Client: My target is a BPTI/Kunitz inhibitor domain-containing protein from Lucilia cuprina, and my binder is a nanobody.

The target sequence, possibly one domain of the protein, is: MKVIHIISLIVVLFATYSSGQRCLGGPVTSVCAGDPNIGQTGANCVARILWFYNTAIRQCRRMLYLGCGGNDNRWCSYIDCKLGCRRGRL

The starting nanobody is: QVQLQESGGGLVMTGGSLRLSCAVSGRTSYSFPIAWFRQAPGKEREFVSGMILYLGITYSADSVKDRFTISRDKTKNTVYLQMNSLKPEDTAVYYCAAGYWDLDNSPFSESGYNYWGQGTQVTVSS

This is the structural model for those sequences.
């Protein structure tokens, strides 16, 4: 394994690892499917407005995420949701 | 998927009472609002009463808020509509509906609800 291949692998791992944590309350990987789930309250659960993909109308919409639990149909911003779900399948 | 089944409809005299039930089955994570709608013959379907699950918040149309009460049995996945002091104008098919919590949707509009029951007939006779 040459030094160039090791550096390339490190850069890829760092980029993918960093891009998976964009906001408090966001999932590691967001999906464009399933009913949204606002989650649960609890200790260290910080409520905030997040986005979800509404498959019935094919639009990104706002929800009040309660801070814990839920599912991966949860997006940190409108732009992330819109770009991630623009094809209507995943 | 969420499936909804209404029951408890029937014929009742003016001034009487009925309790409708909505059994919720399927996905255990909650659709945020659960609501009752009704449709009288020849009229559009209209909002009656609703509940935001886990928050315990209820909301009702002004025409029924003093007579109808929505409630939930925490142990049975069942939502109830207690209808008191019934009037002939309350005659309709009553539907249970479930939706997502969507800050951009009105909880009073049927467009905010994605899952619907088959309906149960309520007839109030003079």
């Amino acid at each position: 394994m040459k030094v160039i291949h090791i550096i390339s692998l490190i850069v890829v791992l760092f980029a993918t690892y960093s891009s998976g944590q964009r906001c408090l309350g966001g999932p590691v990987t967001s999906v464009c499917a399933g009913d949204p789930n606002i989650g649960q309250t609890g200790a260290n659960c910080v409520a905030r407005i997040l986005w979800f993909y509404n498959t019935a109308i094919r639009q990104c919409r706002r929800m009040l995420y309660l801070g814990c639990g839920g599912n991966d149909n949860r997006w940190c911003s409108y732009i992330d949701c819109k770009l991630g779900c623009r094809r209507g399948r995943l | 998927q969420v499936q909804l089944q209404e029951s408890g409809g029937g014929l009742v005299m003016t001034g009487g009472s009925l309790r409708l039930s909505c059994a919720v089955s399927g996905r255990t994570s909650y659709s945020f609002p659960i609501a009752w709608f009704r449709q009288a013959p020849g009229k559009e379907r209209e909002f009656v009463s609703g509940m935001i699950l886990y928050l315990g918040i209820t909301y009702s149309a002004d025409s029924v808020k003093d007579r109808f009460t929505i409630s939930r049995d925490k142990t049975k996945n069942t939502v109830y509509l207690q209808m008191n002091s019934l009037k002939p104008e309350d005659t309709a098919v009553y539907y249970c509906a479930a939706g997502y919590w969507d800050l951009d949707n009105s909880p009073f509009s049927e467009s905010g609800y994605n899952y619907w029951g088959q309906g149960t007939q309520v007839t109030v006779s003079s």

Where is the site?

Consultant: It spans the target's D35 to G39 loop and a neighbouring surface that includes F52 and the R61 to L64 strand. Nanobody numbering simply runs along the chain. All structures and binding changes here come from computation, not measurement. Each trial builds on the baseline, the best design so far.

Client: Would the Y100F, D102N variant outcompete the starting design?

Consultant: No, it is predicted to lose. In CDR3, Y100 hydrogen-bonds to target D35 and packs against P36 and F52, while D102 forms a salt bridge with target R61. The substitutions remove a hydroxyl and a charge together, and no reliable pose emerges to separate their effects.

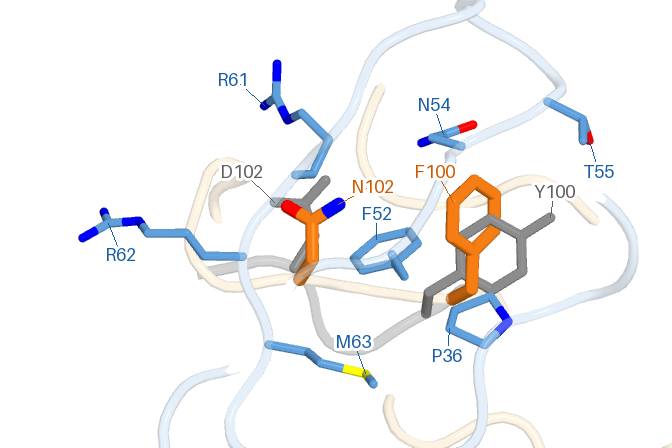
Y100F and D102N are overlaid on the earlier pose near target P36, F52 and R61, with old side chains gray, new ones orange and target residues blue. Dashes in these pictures mark polar contacts in a single prediction; the description keeps to bonds found in a majority of the models.

Client: Suppose someone swaps in S29N, D104S and N114G. Is that an upgrade?

Consultant: No, a predicted downgrade. The baseline's S29 in CDR1 hydrogen-bonds to target N37, and its N114 in CDR3 grazes A56. Its D104 lies against target R61 and R62, bonding to the latter's backbone and side chain. Serine may be too short there, but the variant's pose is too uncertain to tell.

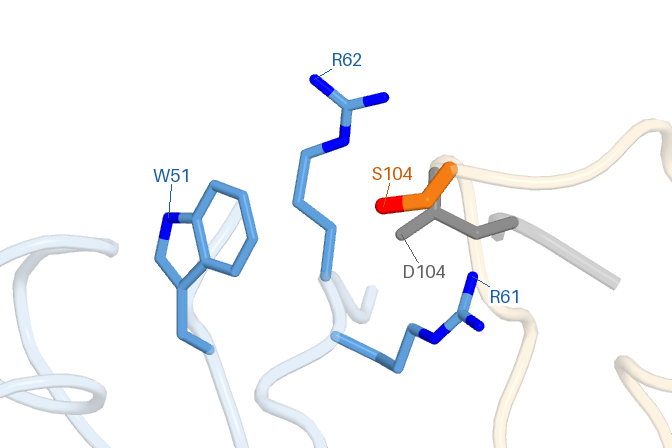
D104S is shown with target W51, R61 and R62.

Client: I need a binder at least as good as the baseline. Does D102Y, D104Q, N114I clear that bar?

Consultant: No, it is expected to fall short, with no dependable pose. Both aspartates facing target R61 and R62 become larger and neutral, which may spoil the fit or the charge pairing. The effect of isoleucine near target A56 cannot be separated out.

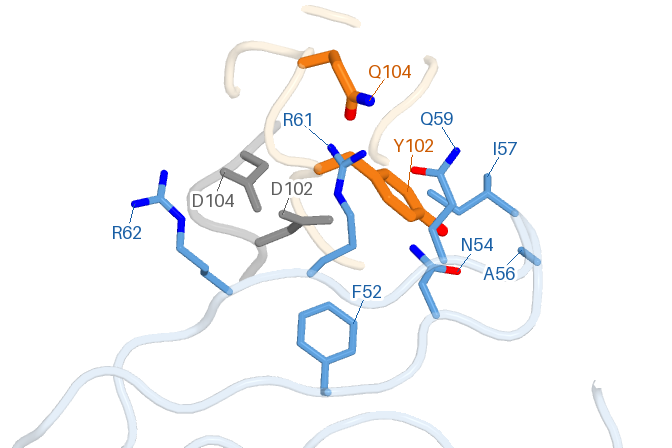
D102Y and D104Q are overlaid on the earlier pose near target F52, R61 and R62.

Client: I only have budget for variants that improve binding. Does Y30N with N105S qualify?

Consultant: It qualifies; predicted binding goes up. In CDR3, N105 only brushes target R61, whereas the smaller serine hydrogen-bonds to it. CDR1 position 30 has no lasting contact either way, though the binder's Y54 now meets target Q40. The new bond may help, but neither substitution is isolated. Both join the baseline.

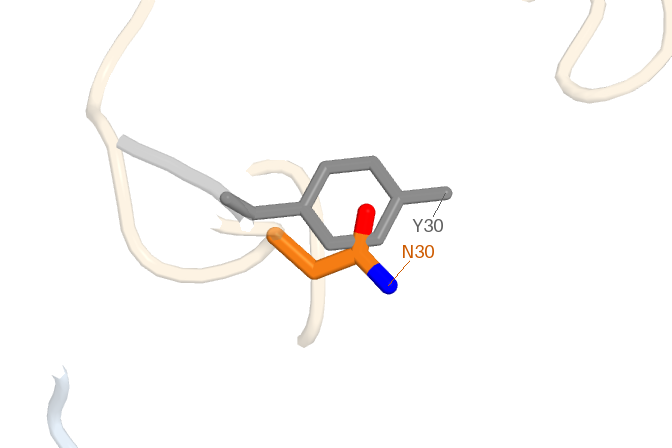
Y30N is shown, with no target residue close enough to draw.

Client: Would N114Y compromise the binder's hold?

Consultant: Unlikely; the modelled hold tightens. The asparagine just skims target N54 and A56. Tyrosine packs against both, reaches target I57 and hydrogen-bonds to N54. A larger, more hydrophobic side chain probably covers this patch better. This substitution earns the credit alone, and it stays.

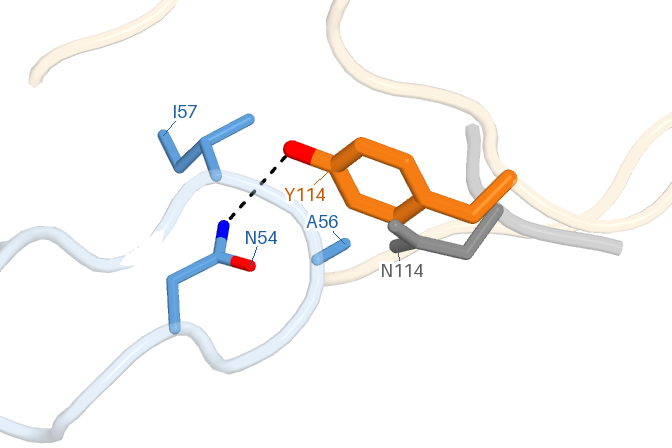
N114Y is shown with target N54, A56 and I57.

Client: Would P33L, I57L, F108Y outcompete the baseline?

Consultant: Yes, the prediction is that it would. These positions, in CDR1, CDR2 and CDR3 respectively, make no steady contact before or after. Elsewhere, the binder's S29 settles against target D35, and its N30 bonds to N37 and the I38 backbone. Its Y54 loses a bond to the target's T41 backbone, and its L103 leaves L64. The loops may be settling differently, an indirect effect. All three carry forward.

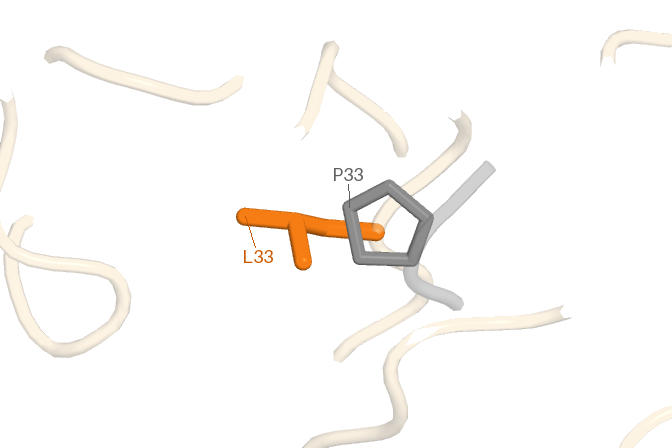
P33L is shown, with no target residue within drawing range.

Client: Suppose I swap in L55Q, D102L and S105D. Is that an upgrade?

Consultant: No, a large predicted downgrade, without a trustworthy pose. L55 in CDR2 has no steady contact, but the binder's D102 and S105 both engage target R61. Leucine can form neither a salt bridge nor a side-chain hydrogen bond, and a new aspartate at 105 apparently does not compensate.

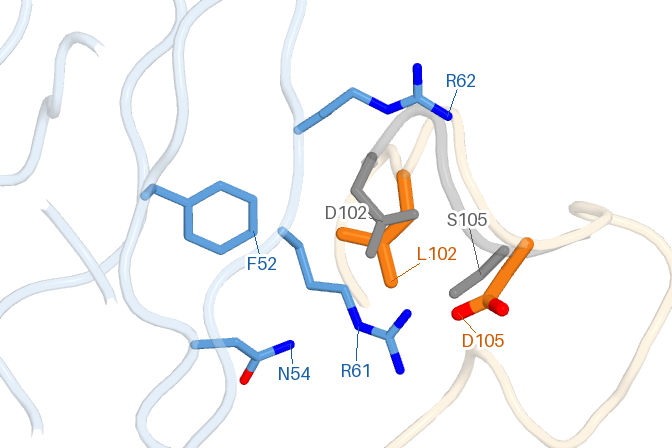
D102L and S105D are shown with target F52, N54, R61 and R62.

Client: Does R27L, F32L, D102N at least match the baseline?

Consultant: No, its predicted binding falls short. In CDR1, R27 loses its salt bridge to target D35, and position 32 loses a faint touch there. N102 still packs against target F52 and R61, but without the charge pairing. The binder's S31 also leaves target P36 and I38, and its W101 leaves L64. The lost salt bridges are plausible causes, though neither is isolated.

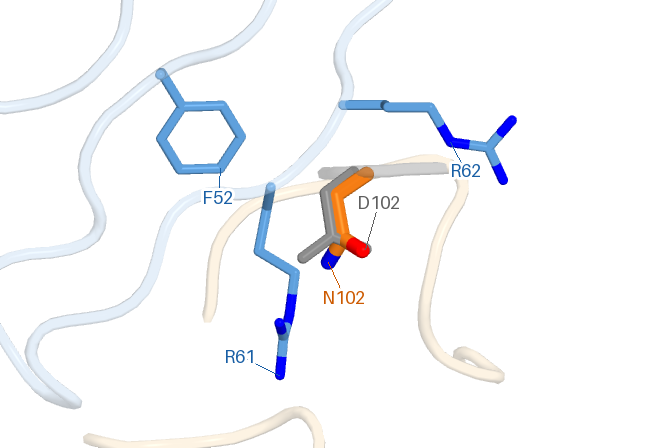
D102N is shown with target F52, R61 and R62.

Client: Does L103E, D104Y, Y114F earn a place in my budget?

Consultant: It doesn't; computed binding drops sharply, and no clear pose remains. The baseline's L103 in CDR3 rests on target I49 and M63 and pairs backbone to backbone with R62. Glutamate would put a charge on that greasy patch. Tyrosine at 104 forfeits the salt bridge to target R62, and phenylalanine at 114 lacks the hydroxyl for bonding to N54.

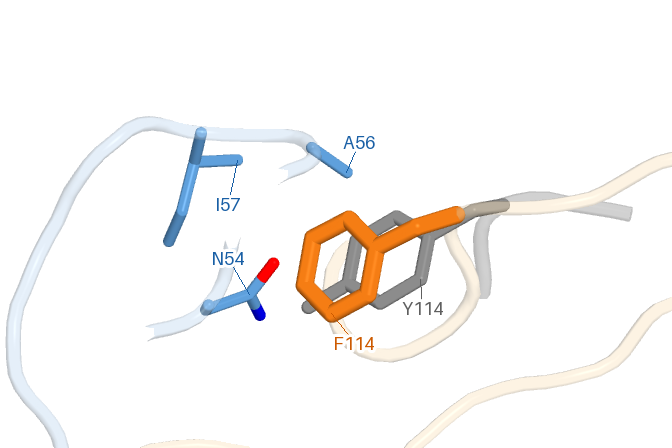
Y114F is shown with target N54, A56 and I57.

Client: Would N30D, L55M and Y100S compromise the hold?

Consultant: Yes, the model suggests severely, and it cannot place the binder with confidence. N30 bonds to target N37 and the backbone of I38 and G39, and aspartate lacks its side-chain donor. Serine cannot fill Y100's space against target P36 and F52. Either could matter more than the change at L55, which lacks a steady contact.

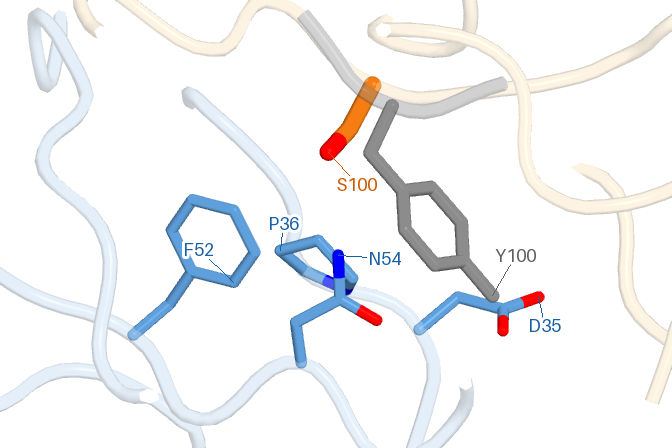
Y100S is shown with target D35, P36, F52 and N54.

Client: Would L103E and D104Y, leaving Y114 alone, outcompete the baseline?

Consultant: No, the variant is predicted to lose heavily, again with no settled pose. This pair is therefore enough for the damage without Y114F. Charge against target I49 and M63, or bulk beside R62, may disrupt the binder's pairing with that strand.

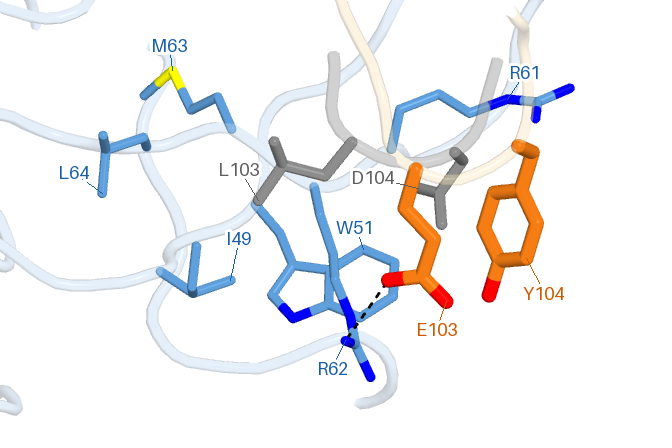
L103E and D104Y are shown with target I49, R61, R62 and M63.

Client: Suppose the substitutions are R27N and L103M. Is that an upgrade?

Consultant: No, a steep computed downgrade. N27 only grazes target D35, giving up arginine's salt bridge. M103 keeps leucine's packing and backbone bonds and even reaches target L64. The contacts point toward the lost bridge, but methionine's flexibility could also carry a cost.

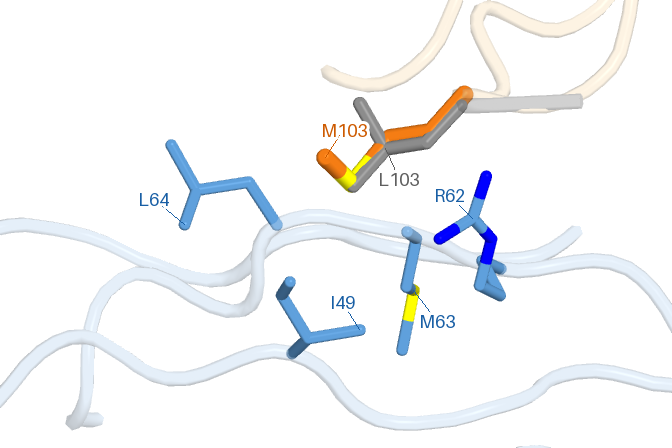
L103M is shown with target I49, R62, M63 and L64.

Client: Does Y100N, L103W, Y114Q clear my bar of equalling the baseline?

Consultant: No, it is expected to fall far short, and its pose is unresolved. Polar amides replace the rings lying on target P36 and F52 and on A56 and I57. Tryptophan may also be too bulky for leucine's place by target I49 and M63. Any of these could be responsible.

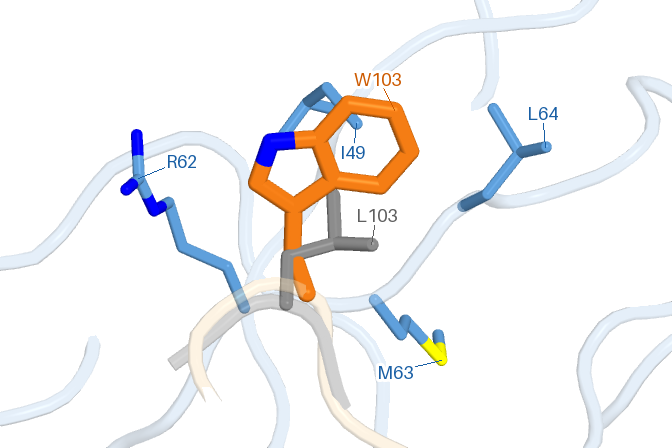
L103W is shown with target I49, R62, M63 and L64.

Client: Does Y54G, S111G, Y115M qualify as an improvement worth paying for?

Consultant: It qualifies; modelled binding rises. Glycine gives up Y54's packing from CDR2 against target I38, Q40 and L66, while CDR3 positions 111 and 115 have no stable contact before or after. The binder's L55 now reaches target L66, and its L103 regains L64. Its S29 leaves D35, and its N30 loses the bonds to N37 and I38. Removing the ring may let neighbours seat better, but the contacts do not clearly explain the gain. This becomes the baseline.

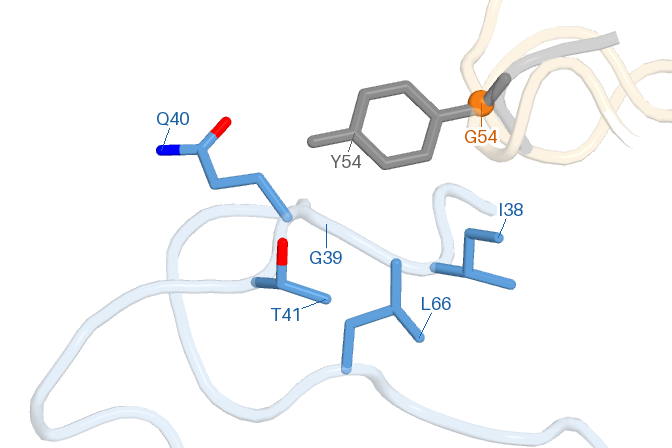
Y54G is shown with target I38, Q40 and L66.

Client: Would S29D, W101N and S105R compromise the hold?

Consultant: Yes, badly, according to the prediction. D29 trades serine's bond to the target's P36 backbone for a spot against N37, near the like-charged D35. R105 similarly sets a positive charge beside target R61. In CDR3, W101 packs against target I38 and L64, whereas asparagine makes only glancing contacts. The binder's L103 and D104 each lose a bond to target R62. Repulsion and lost packing probably combine.

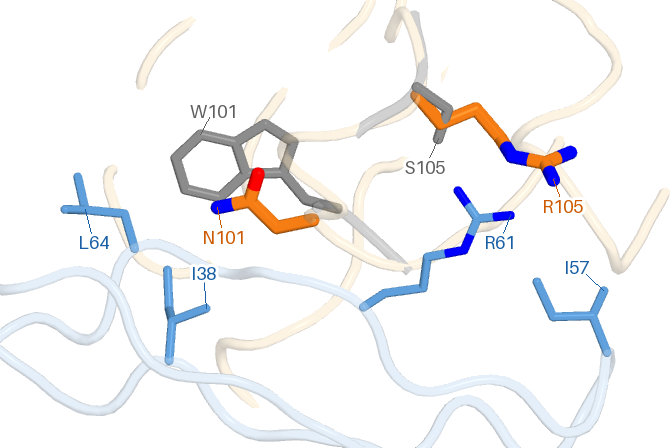
W101N and S105R are shown with target I38, R61 and L64.

Client: Would S31K, F32Q, Y114R outcompete the baseline?

Consultant: No, it is expected to lose by a wide margin, with no convincing pose. S31 in CDR1 nestles against target P36 and bonds to the backbone of N37 and I38, where lysine may not fit. The binder also exchanges its rings against target D35 and A56 for flexible, polar side chains.

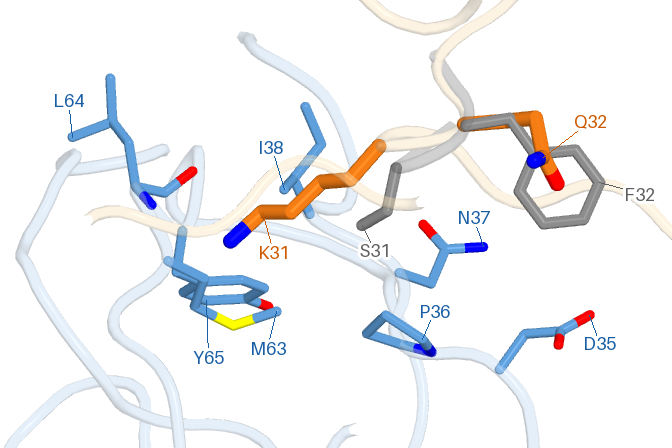
S31K and F32Q are overlaid on the earlier pose near target D35, P36, N37 and I38.

Client: Suppose I use N30R, Y100I and Y114F. Is that an upgrade?

Consultant: No, the prediction is more of a wash. R30 keeps the bond to the target's G39 backbone and adds packing there. I100 loses target D35 and N54 but still covers P36 and F52, while F114 drifts from A56. Hydrophobic packing may matter more at 100 than the hydroxyl, although gains such as the binder's L55 meeting target I38 could mask a cost. The baseline stays.

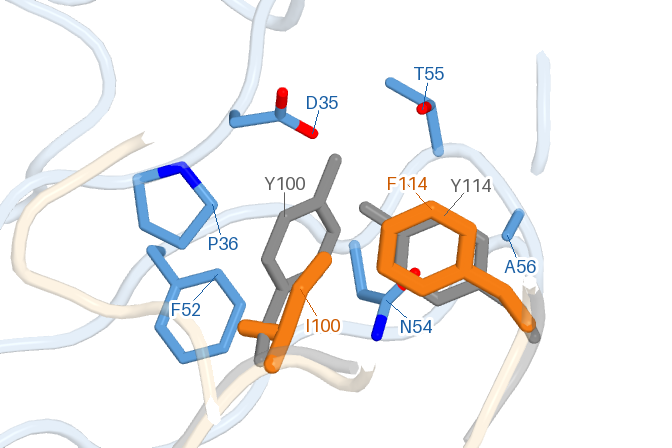
Y100I and Y114F are shown with target D35, P36, F52 and A56.

Client: Is Y114I at least as good as the baseline?

Consultant: Yes, it matches it in predicted binding. In this baseline, tyrosine's contact is down to packing on target A56, and isoleucine does the same. A hydrophobic side chain seems sufficient. With nothing gained, Y114 stays.

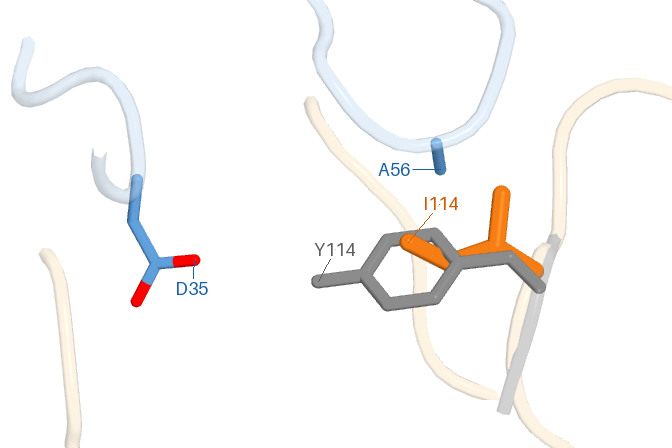
Y114I is shown with target D35 and A56.

Client: Does F32H with D104N qualify for my budget?

Consultant: It doesn't; computed binding is flat. Histidine lies against target D35 as phenylalanine does. N104 loses the salt bridge to target R62 but keeps the bond to its backbone and packs against R61 too, while the binder's S29 gains contact with N37. Shape and hydrogen bonding may count for more than charge at 104. Neither substitution is kept.

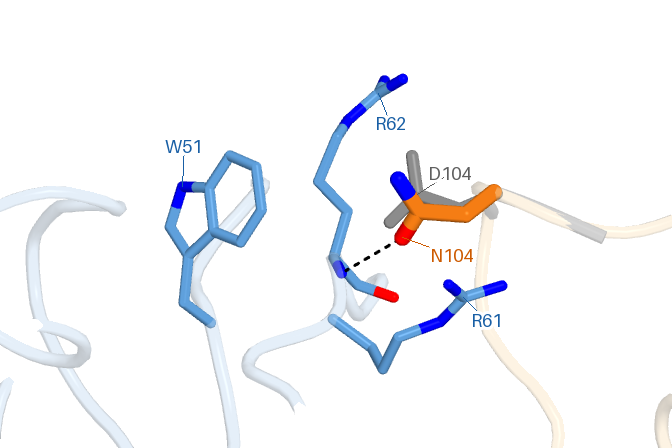
D104N is shown with target W51, R61 and R62.

Client: Which design is best overall?

Consultant: The one carrying Y30N, P33L, Y54G, I57L, N105S, F108Y, S111G, N114Y and Y115M. It is predicted to bind far better than the start, with a confidently modelled interface.

Its sequence is: QVQLQESGGGLVMTGGSLRLSCAVSGRTSNSFLIAWFRQAPGKEREFVSGMILGLGLTYSADSVKDRFTISRDKTKNTVYLQMNSLKPEDTAVYYCAAGYWDLDSSPYSEGGYYMWGQGTQVTVSS

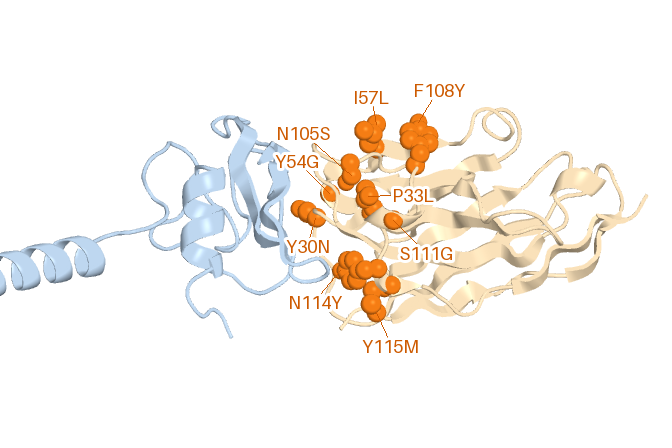
The final complex has the target in pale blue, the binder in pale orange and the side chains that differ from the start as orange spheres.

Client: What does this target want from a binder?

Consultant: The predictions favor a CDR3 that combines hydrophobic packing with polar contacts along the arginine-bearing strand. The binder's Y100 covers target P36 and F52, its W101 meets I38 and L64, and its L103 sits on I49 and M63 while pairing with the R62 backbone. They favor aspartate at 102 and serine at 105 for target R61, aspartate or asparagine at 104 for R62, and tyrosine or isoleucine at 114 for A56.

In CDR1, they favor small polar residues at 29 and 31 and a hydrogen-bonding residue at 30 for the backbone of target P36 to G39, with a ring at 32 against D35. Keeping the binder's R27 looks prudent, though it makes no steady contact in the final model. In CDR2, L55 reaches target L66, with glycine beside it at 54.

They disfavor acid near target D35, positive charge near R61, losing the charge at binder position 102, and small polar or charged residues at 100, 101 or 103. Most of these preferences come from grouped substitutions, so any single one remains an inference.